The starting design was a 94-residue minibinder that laid its first two helices against a largely helical face of the target, a plasmid stabilization protein from Eubacteriales.

Target sequence: MIIEYLEAALSDLDNITDYYYITFGIDSAQKIYEQIRETVSRLERFPNSGTPSKDRLLKLLGYKEIYSGRFVIVYRADEGEGKVFINHIADTQTDYPNLFK

Starting design: HLLTPEEEKYIKATLKAKREVRKVFISAHSKAKKEGKVSDEKDRELMKLLLELLKKEGIDPEELMRIKKELKEAGSDPKELEKVIKKYKKKYDQ

Structure prediction before any mutation:
Amino acid sequence: MIIEYLEAALSDLDNITDYYYITFGIDSAQKIYEQIRETVSRLERFPNSGTPSKDRLLKLLGYKEIYSGRFVIVYRADEGEGKVFINHIADTQTDYPNLFK
Amino acid sequence: HLLTPEEEKYIKATLKAKREVRKVFISAHSKAKKEGKVSDEKDRELMKLLLELLKKEGIDPEELMRIKKELKEAGSDPKELEKVIKKYKKKYDQ
Repeated sequence: MIIEYLEAALSDLDNITDYYYITFGIDSAQKIYEQIRETVSRLERFPNSGTPSKDRLLKLLGYKEIYSGRFVIVYRADEGEGKVFINHIADTQTDYPNLFK
Repeated sequence: HLLTPEEEKYIKATLKAKREVRKVFISAHSKAKKEGKVSDEKDRELMKLLLELLKKEGIDPEELMRIKKELKEAGSDPKELEKVIKKYKKKYDQ
């Protein structure tokens, strides 16, 4: 299946890499970027490998979660379109509970 | 008034262009850092300056593509990258 990052997920990824860049330097930013994208790329072959979202509304809408270290990737596989839509990427230690307020 | 389809398209183009500017800068500075041309502190300082520029109001997608082109032409030279960022920051500070 084909990976498609939605604009919100692209913004999340930018914010994460910007934070890592300013806080830890460019090498850390590039490593976390590559780590997250590599984890997401596994969904091309294993689109159903995630667990149903812990958020009840997202679960009912068919969203799943996979983890890249401390980051959660919230996605939905659409077999009709042959695509995996990446909706959000969040730091599980700071942001995930607040995504759904 | 809610956003029109044209306003949504403009916002998406702007965000996409800002992302492309970020990528070019990061690629150039990764090379400069590996070559020992820039300290960690200076590199992070330049990134902060870039992010400040990208937050400015009124930079349209075409201007962002010009910034991208100039950063690409500066290559892995930290002094040239800084000149480009400061040039455009000054333009949008006045």

On binder helix 1, Arg19 formed salt bridges with target Glu7 and Asp14, and Arg22 with target Asp14 and Asp18. Further along, binder Ile26, Ser30 and Lys33 met the surface formed by target Tyr21, Ile26, Asp27 and Gln30. Binder helix 2 placed Asp43, Arg44, Met47, Lys48 and Leu51 around target Asp18, Tyr21 and Ile22. All structures here were computed, so every effect on binding is a prediction rather than a measurement.

## Variant 1: p.Asp43Ser

The replacement p.Asp43Ser, in helix 2, appeared beneficial to predicted binding. The aspartate had hydrogen-bonded to target Tyr21 and rested against it; serine kept only the hydrogen bond. Binder Arg44 now also leaned on that tyrosine, while binder Lys33 lost its packing against target Ile26. A small, neutral hydrogen-bonding group may suit this spot better than a carboxylate. This variant became the working design.

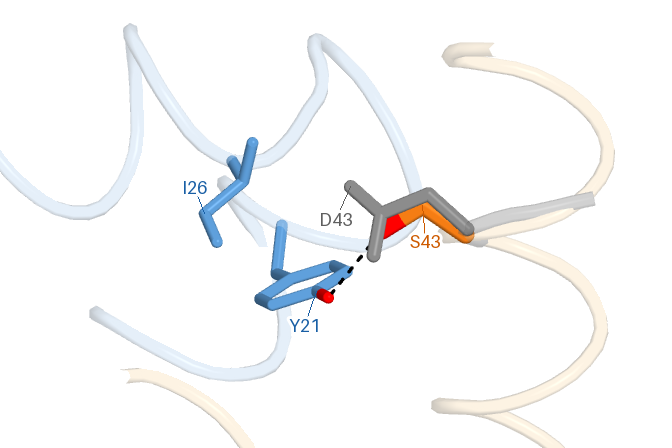
Binder p.Asp43Ser near target Tyr21 and Ile26, with the old side chain gray, the new one orange and target residues blue. In every panel, a dashed line is a polar contact in that particular model; only those that persist from model to model count as bonds in the text.

## Variant 2: p.Lys33Tyr

With p.Lys33Tyr, in helix 1, predicted affinity went down. Lysine had formed a salt bridge with target Asp27, whereas tyrosine lay against target Ile26 and Asp27, and binder Arg22 picked up a hydrogen bond to target Thr17. These additions apparently did not repay the loss of the charge pair, and Lys33 stayed.

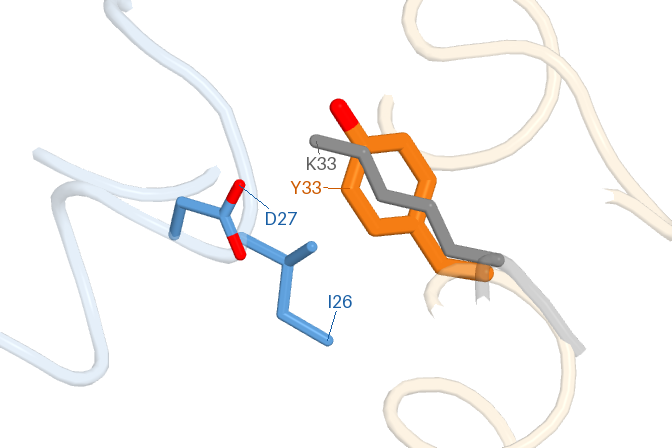
Binder p.Lys33Tyr beside target Ile26 and Asp27.

## Variant 3: p.Arg22Lys

When binding was modelled for p.Arg22Lys, in helix 1, the result was a loss relative to the working design. There, arginine packed against target Asp14 and paired with Asp18. Lysine made salt bridges to both but gave up the packing. Positive charge alone therefore seemed insufficient, and the broad, flat guanidinium group may cover this acidic patch better.

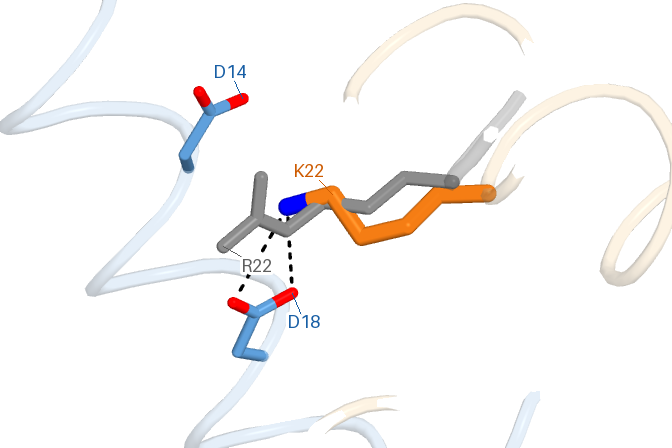
Binder p.Arg22Lys with target Asp14 and Asp18.

## Variant 4: p.Arg19Tyr and p.Ser43Ile

Placing p.Arg19Tyr in helix 1 and p.Ser43Ile in helix 2 sent predicted binding far below that of the working design. Binder Arg19 had bridged target Glu7 and Asp14 while resting on Leu10, and binder Ser43 had hydrogen-bonded to target Tyr21. The variant could not be placed reliably on the target. Losing the charge, the serine hydroxyl or both could have been responsible.

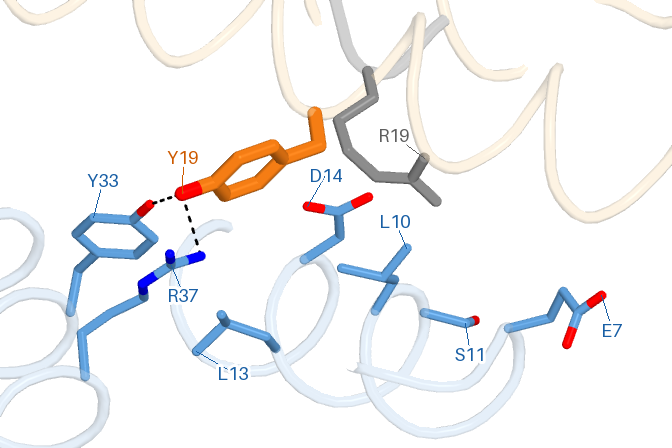
Binder p.Arg19Tyr among target residues including Glu7, Leu10 and Asp14.

## Variant 5: p.Arg22Glu and p.Ser30Gln

Together, p.Arg22Glu and p.Ser30Gln in helix 1 appeared severely detrimental to computed binding. The arginine had engaged target Asp14 and Asp18, and the serine had hydrogen-bonded to target Gln30. No dependable bound arrangement emerged afterwards. A glutamate facing aspartates would be expected to repel them, although its effect could not be separated from that of the new glutamine.

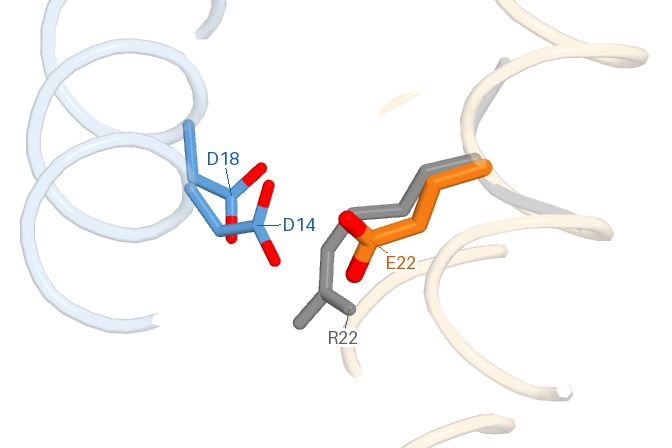
Binder p.Arg22Glu near target Asp14 and Asp18, with the variant laid onto the working design's pose.

## Variant 6: p.Arg19Met and p.Met47Val

Predicted affinity dropped sharply with p.Arg19Met in helix 1 and p.Met47Val in helix 2. Methionine could not reproduce the arginine's salt bridges to target Glu7 and Asp14, and valine lacked the reach of binder Met47, which had lain against target Tyr21 and Ile22. The complex was too uncertain to read new contacts from, and neither replacement could be blamed alone.

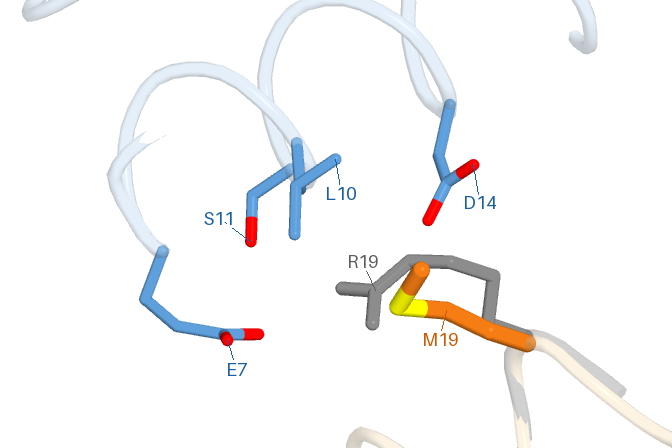
Binder p.Arg19Met near target Glu7, Leu10, Ser11 and Asp14, superimposed on the working design's pose.

## Variant 7: p.Met47Ile

Binding was next computed for p.Met47Ile alone, and it showed a large loss against the working design. Methionine had fitted against target Tyr21 and Ile22, but with isoleucine the binder found no convincing position. Since both residues are hydrophobic, shape probably mattered: a flexible, unbranched chain may settle where a β-branched one cannot. That would also fit the valine in the previous variant.

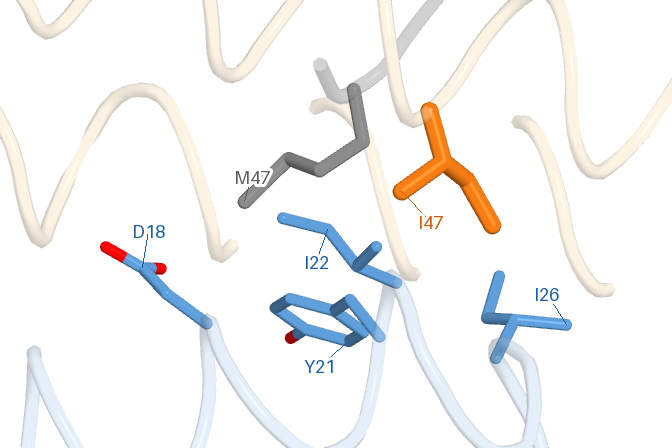
Binder p.Met47Ile with target Asp18, Tyr21, Ile22 and Ile26.

## Variant 8: p.Ser43Ala

With p.Ser43Ala on the binder, predicted binding was down from the working design. Alanine lost the hydrogen bond to target Tyr21 and only grazed that residue. Because the side chains differ by just a hydroxyl, this suggested that serine was useful for its hydrogen bond as well as its small size.

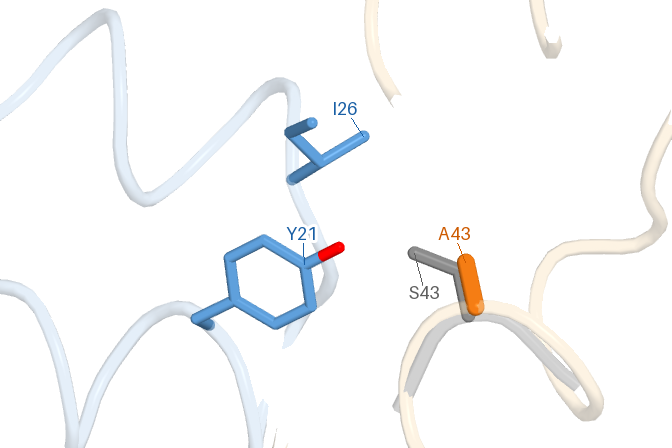
Binder p.Ser43Ala beside target Tyr21 and Ile26.

## Variant 9: p.Leu51Lys

The helix 2 replacement p.Leu51Lys appeared highly damaging to modelled binding. Leucine had sat against target Asp18 and Ile22, and the lysine variant gave no trustworthy complex. Although an aspartate was nearby, confining a charged amine beside the target's isoleucine may have cost more than any pairing could return.

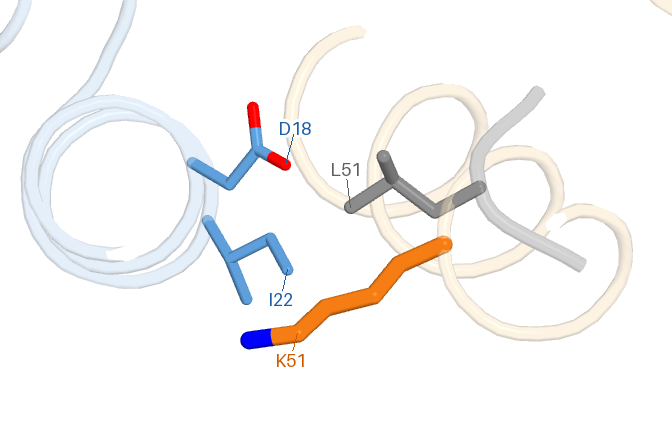
Binder p.Leu51Lys with target Asp18 and Ile22.

## Variant 10: p.His29Trp

For p.His29Trp, in helix 1, computed affinity fell steeply. Histidine and tryptophan each only brushed target Tyr21 and Ile26, but binder Arg44 lost a hydrogen bond that it had been making to the backbone of target Thr23. The bulky indole may have disturbed its surroundings, though the contacts did not explain so large a fall.

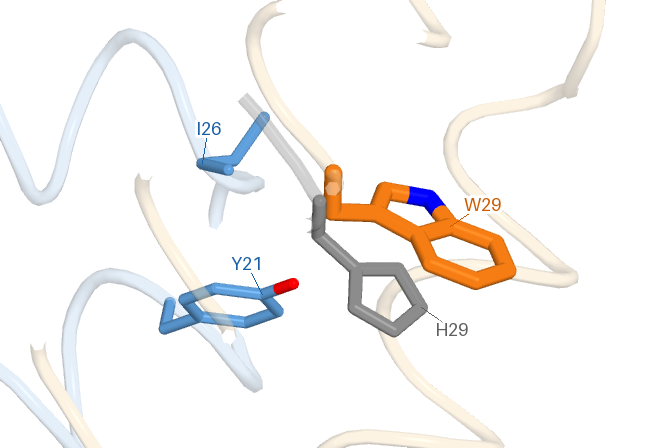
Binder p.His29Trp near target Tyr21 and Ile26.

## Variant 11: p.Ile26Tyr

Modelling p.Ile26Tyr, in helix 1, gave a large loss of binding relative to the working design. The binder's isoleucine had nestled among target Tyr21, Ile26 and Gln30. With tyrosine there, the binder's placement became unreliable, plausibly because a long, rigid ring with a polar tip did not fit a site suited to a compact aliphatic group.

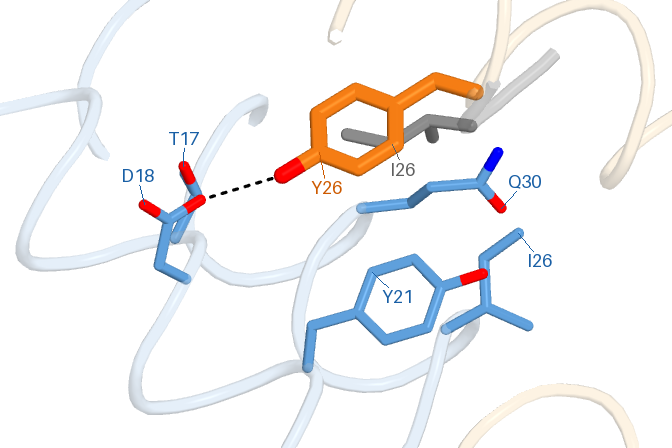
Binder p.Ile26Tyr among target Thr17, Asp18, Tyr21, Ile26 and Gln30.

## Variant 12: p.Ser30Lys and p.Leu51Val

With p.Ser30Lys in helix 1 and p.Leu51Val in helix 2, predicted binding was up on the working design. Lysine kept the serine's hydrogen bond to target Gln30 and added packing against target Ile26 and Gln30. Valine preserved the leucine's contacts with target Asp18 and Ile22. The lysine's longer chain offered a plausible explanation, but neither replacement was tried alone. Both were carried into the working design.

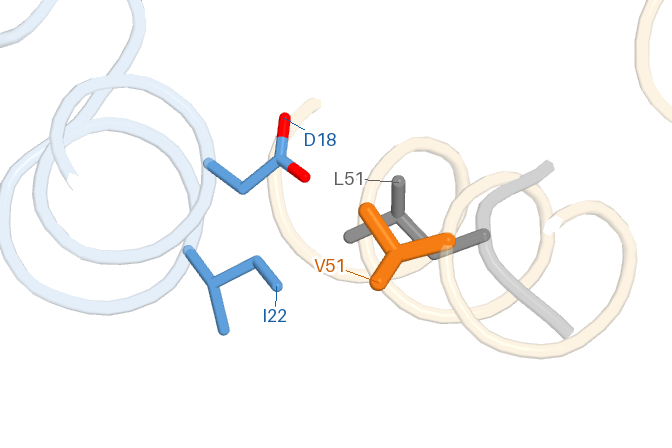
Binder p.Leu51Val beside target Asp18 and Ile22.

## Variant 13: p.Asp60Ser

The loop replacement p.Asp60Ser appeared inconsequential for predicted binding. Neither aspartate nor serine made lasting contact with the target, so removing this charge presumably had little bearing on the interface. The working design kept Asp60.

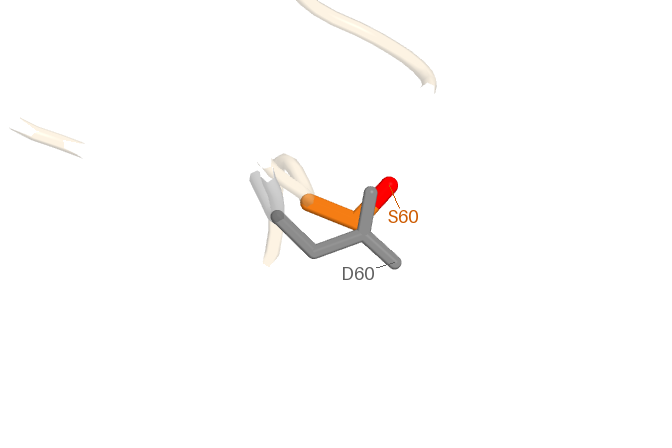
Binder p.Asp60Ser, with no target residue close enough to be drawn.

## Variant 14: p.Arg22His

Expected affinity was far lower with p.Arg22His. In the working design, arginine both packed against target Asp14 and Asp18 and formed salt bridges with them. Histidine is shorter and mostly uncharged at neutral pH, so it probably could not serve those carboxylates, and no well-defined complex was obtained.

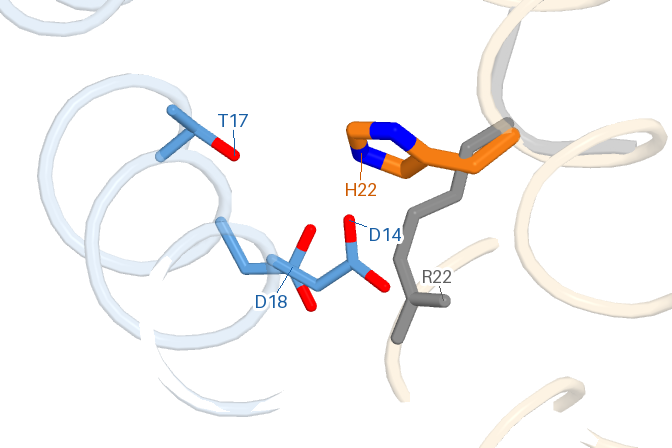
Binder p.Arg22His near target Asp14, Thr17 and Asp18, overlaid on the working design's pose.

## Variant 15: p.Arg22Met

When binding was computed for p.Arg22Met, the result was a heavy loss against the working design. Methionine offered a long, flexible chain but no charge to replace the arginine's pairing with target Asp14 and Asp18, and its bound geometry remained unresolved. Taken with the milder loss for lysine, this suggested that the site favored both a positive charge and arginine's shape.

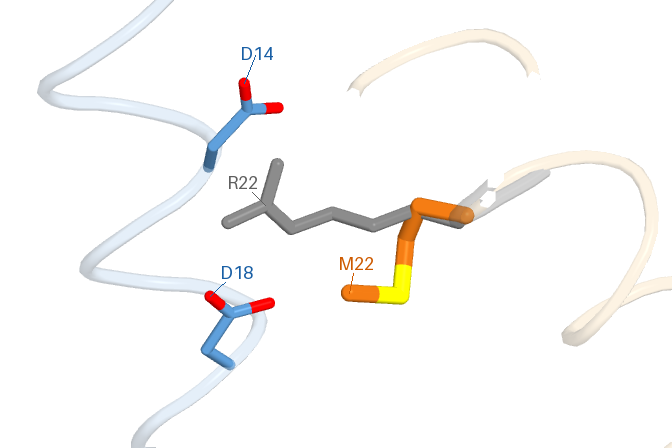
Binder p.Arg22Met near target Asp14 and Asp18, laid onto the working design's pose.

## Variant 16: p.His29Met

Putting p.His29Met on binder helix 1 raised predicted binding above that of the working design. Methionine, like histidine, made only glancing contact with target Tyr21 and Ile26, so the contacts did not account for the gain. A pliable nonpolar chain may sit more easily at this edge than either the histidine or the tryptophan ring. Met29 joined the working design.

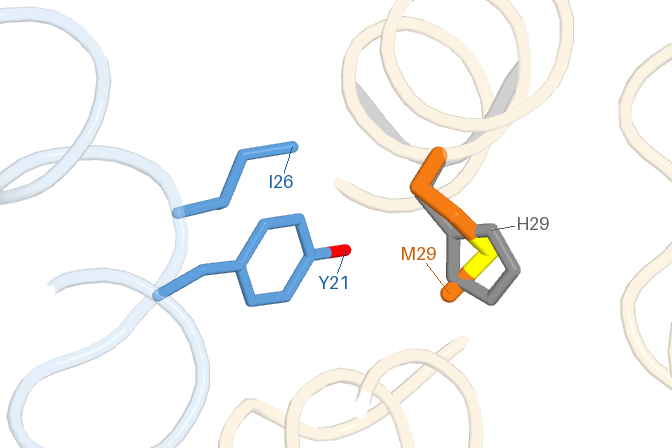
Binder p.His29Met near target Tyr21 and Ile26.

## Variant 17: p.Met29His and p.Asp93Asn

The pair p.Met29His, in helix 1, and p.Asp93Asn, in a loop near the C-terminus, appeared detrimental to predicted binding. Binder position 29 still only skimmed target Tyr21 and Ile26, and position 93 had no persistent target contact in either form, but binder Lys30 lost its packing against target Gln30. The preceding variant pointed to the restored histidine as the likelier cause, without excluding the asparagine. Neither was kept.

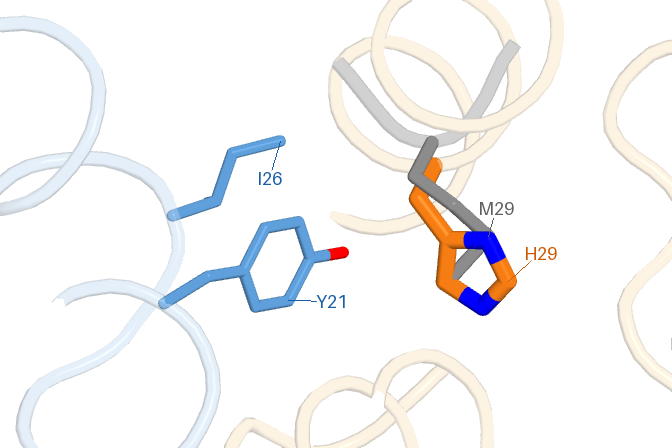
Binder p.Met29His near target Tyr21 and Ile26.

## Variant 18: p.Arg22His

With p.Arg22His, now in the design carrying Met29, predicted affinity went sharply down. Arginine had still supplied packing and salt bridges to target Asp14 and Asp18, and the histidine variant again had no credible placement. The gain at binder position 29 apparently could not compensate for losing them.

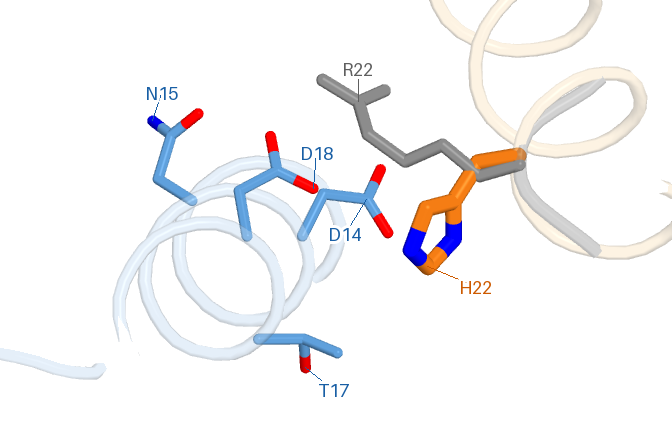
Binder p.Arg22His near target Asp14, Asn15, Thr17 and Asp18, superimposed on the working design's pose.

## What the predictions favored

The best design overall was variant 16, which carried p.His29Met, p.Ser30Lys, p.Asp43Ser and p.Leu51Val. Its predicted binding was far better than that of the starting design, and its interface was modelled with confidence.

Final design: HLLTPEEEKYIKATLKAKREVRKVFISAMKKAKKEGKVSDEKSRELMKLLVELLKKEGIDPEELMRIKKELKEAGSDPKELEKVIKKYKKKYDQ

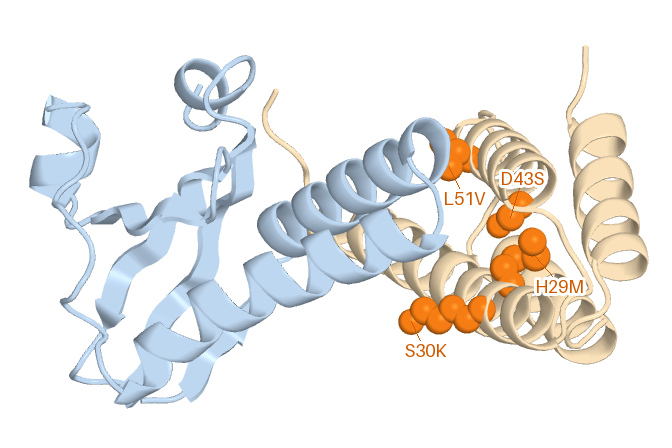
The whole final complex, with the target pale blue, the binder pale orange and side chains that differ from the start as orange spheres.

The predictions favored positive side chains on helix 1 opposite the target's acidic residues: binder Arg19 against target Glu7 and Asp14, binder Arg22 against target Asp14 and Asp18, and binder Lys33 against target Asp27. The case for arginine was strongest at position 22, since Arg19 was never replaced alone.

Around target Tyr21, Ile22 and Ile26, they favored closely fitted nonpolar groups, notably the binder's compact Ile26 and unbranched Met47, with an aliphatic residue at 51 and methionine at the edge position 29. Binder Phe25, Arg44 and Lys48 also packed here but were not varied. Binder position 43 did best with a small hydroxyl side chain directed at target Tyr21, and binder Lys30, lying along target Ile26 and Gln30, was favored in combination with Val51.

The predictions argued against replacing binder Arg22, even with lysine, and against giving up the charge at 33 or the hydrogen bond at 43. They strongly disfavored large aromatic rings at 26 or 29, β-branching at 47 and lysine at 51.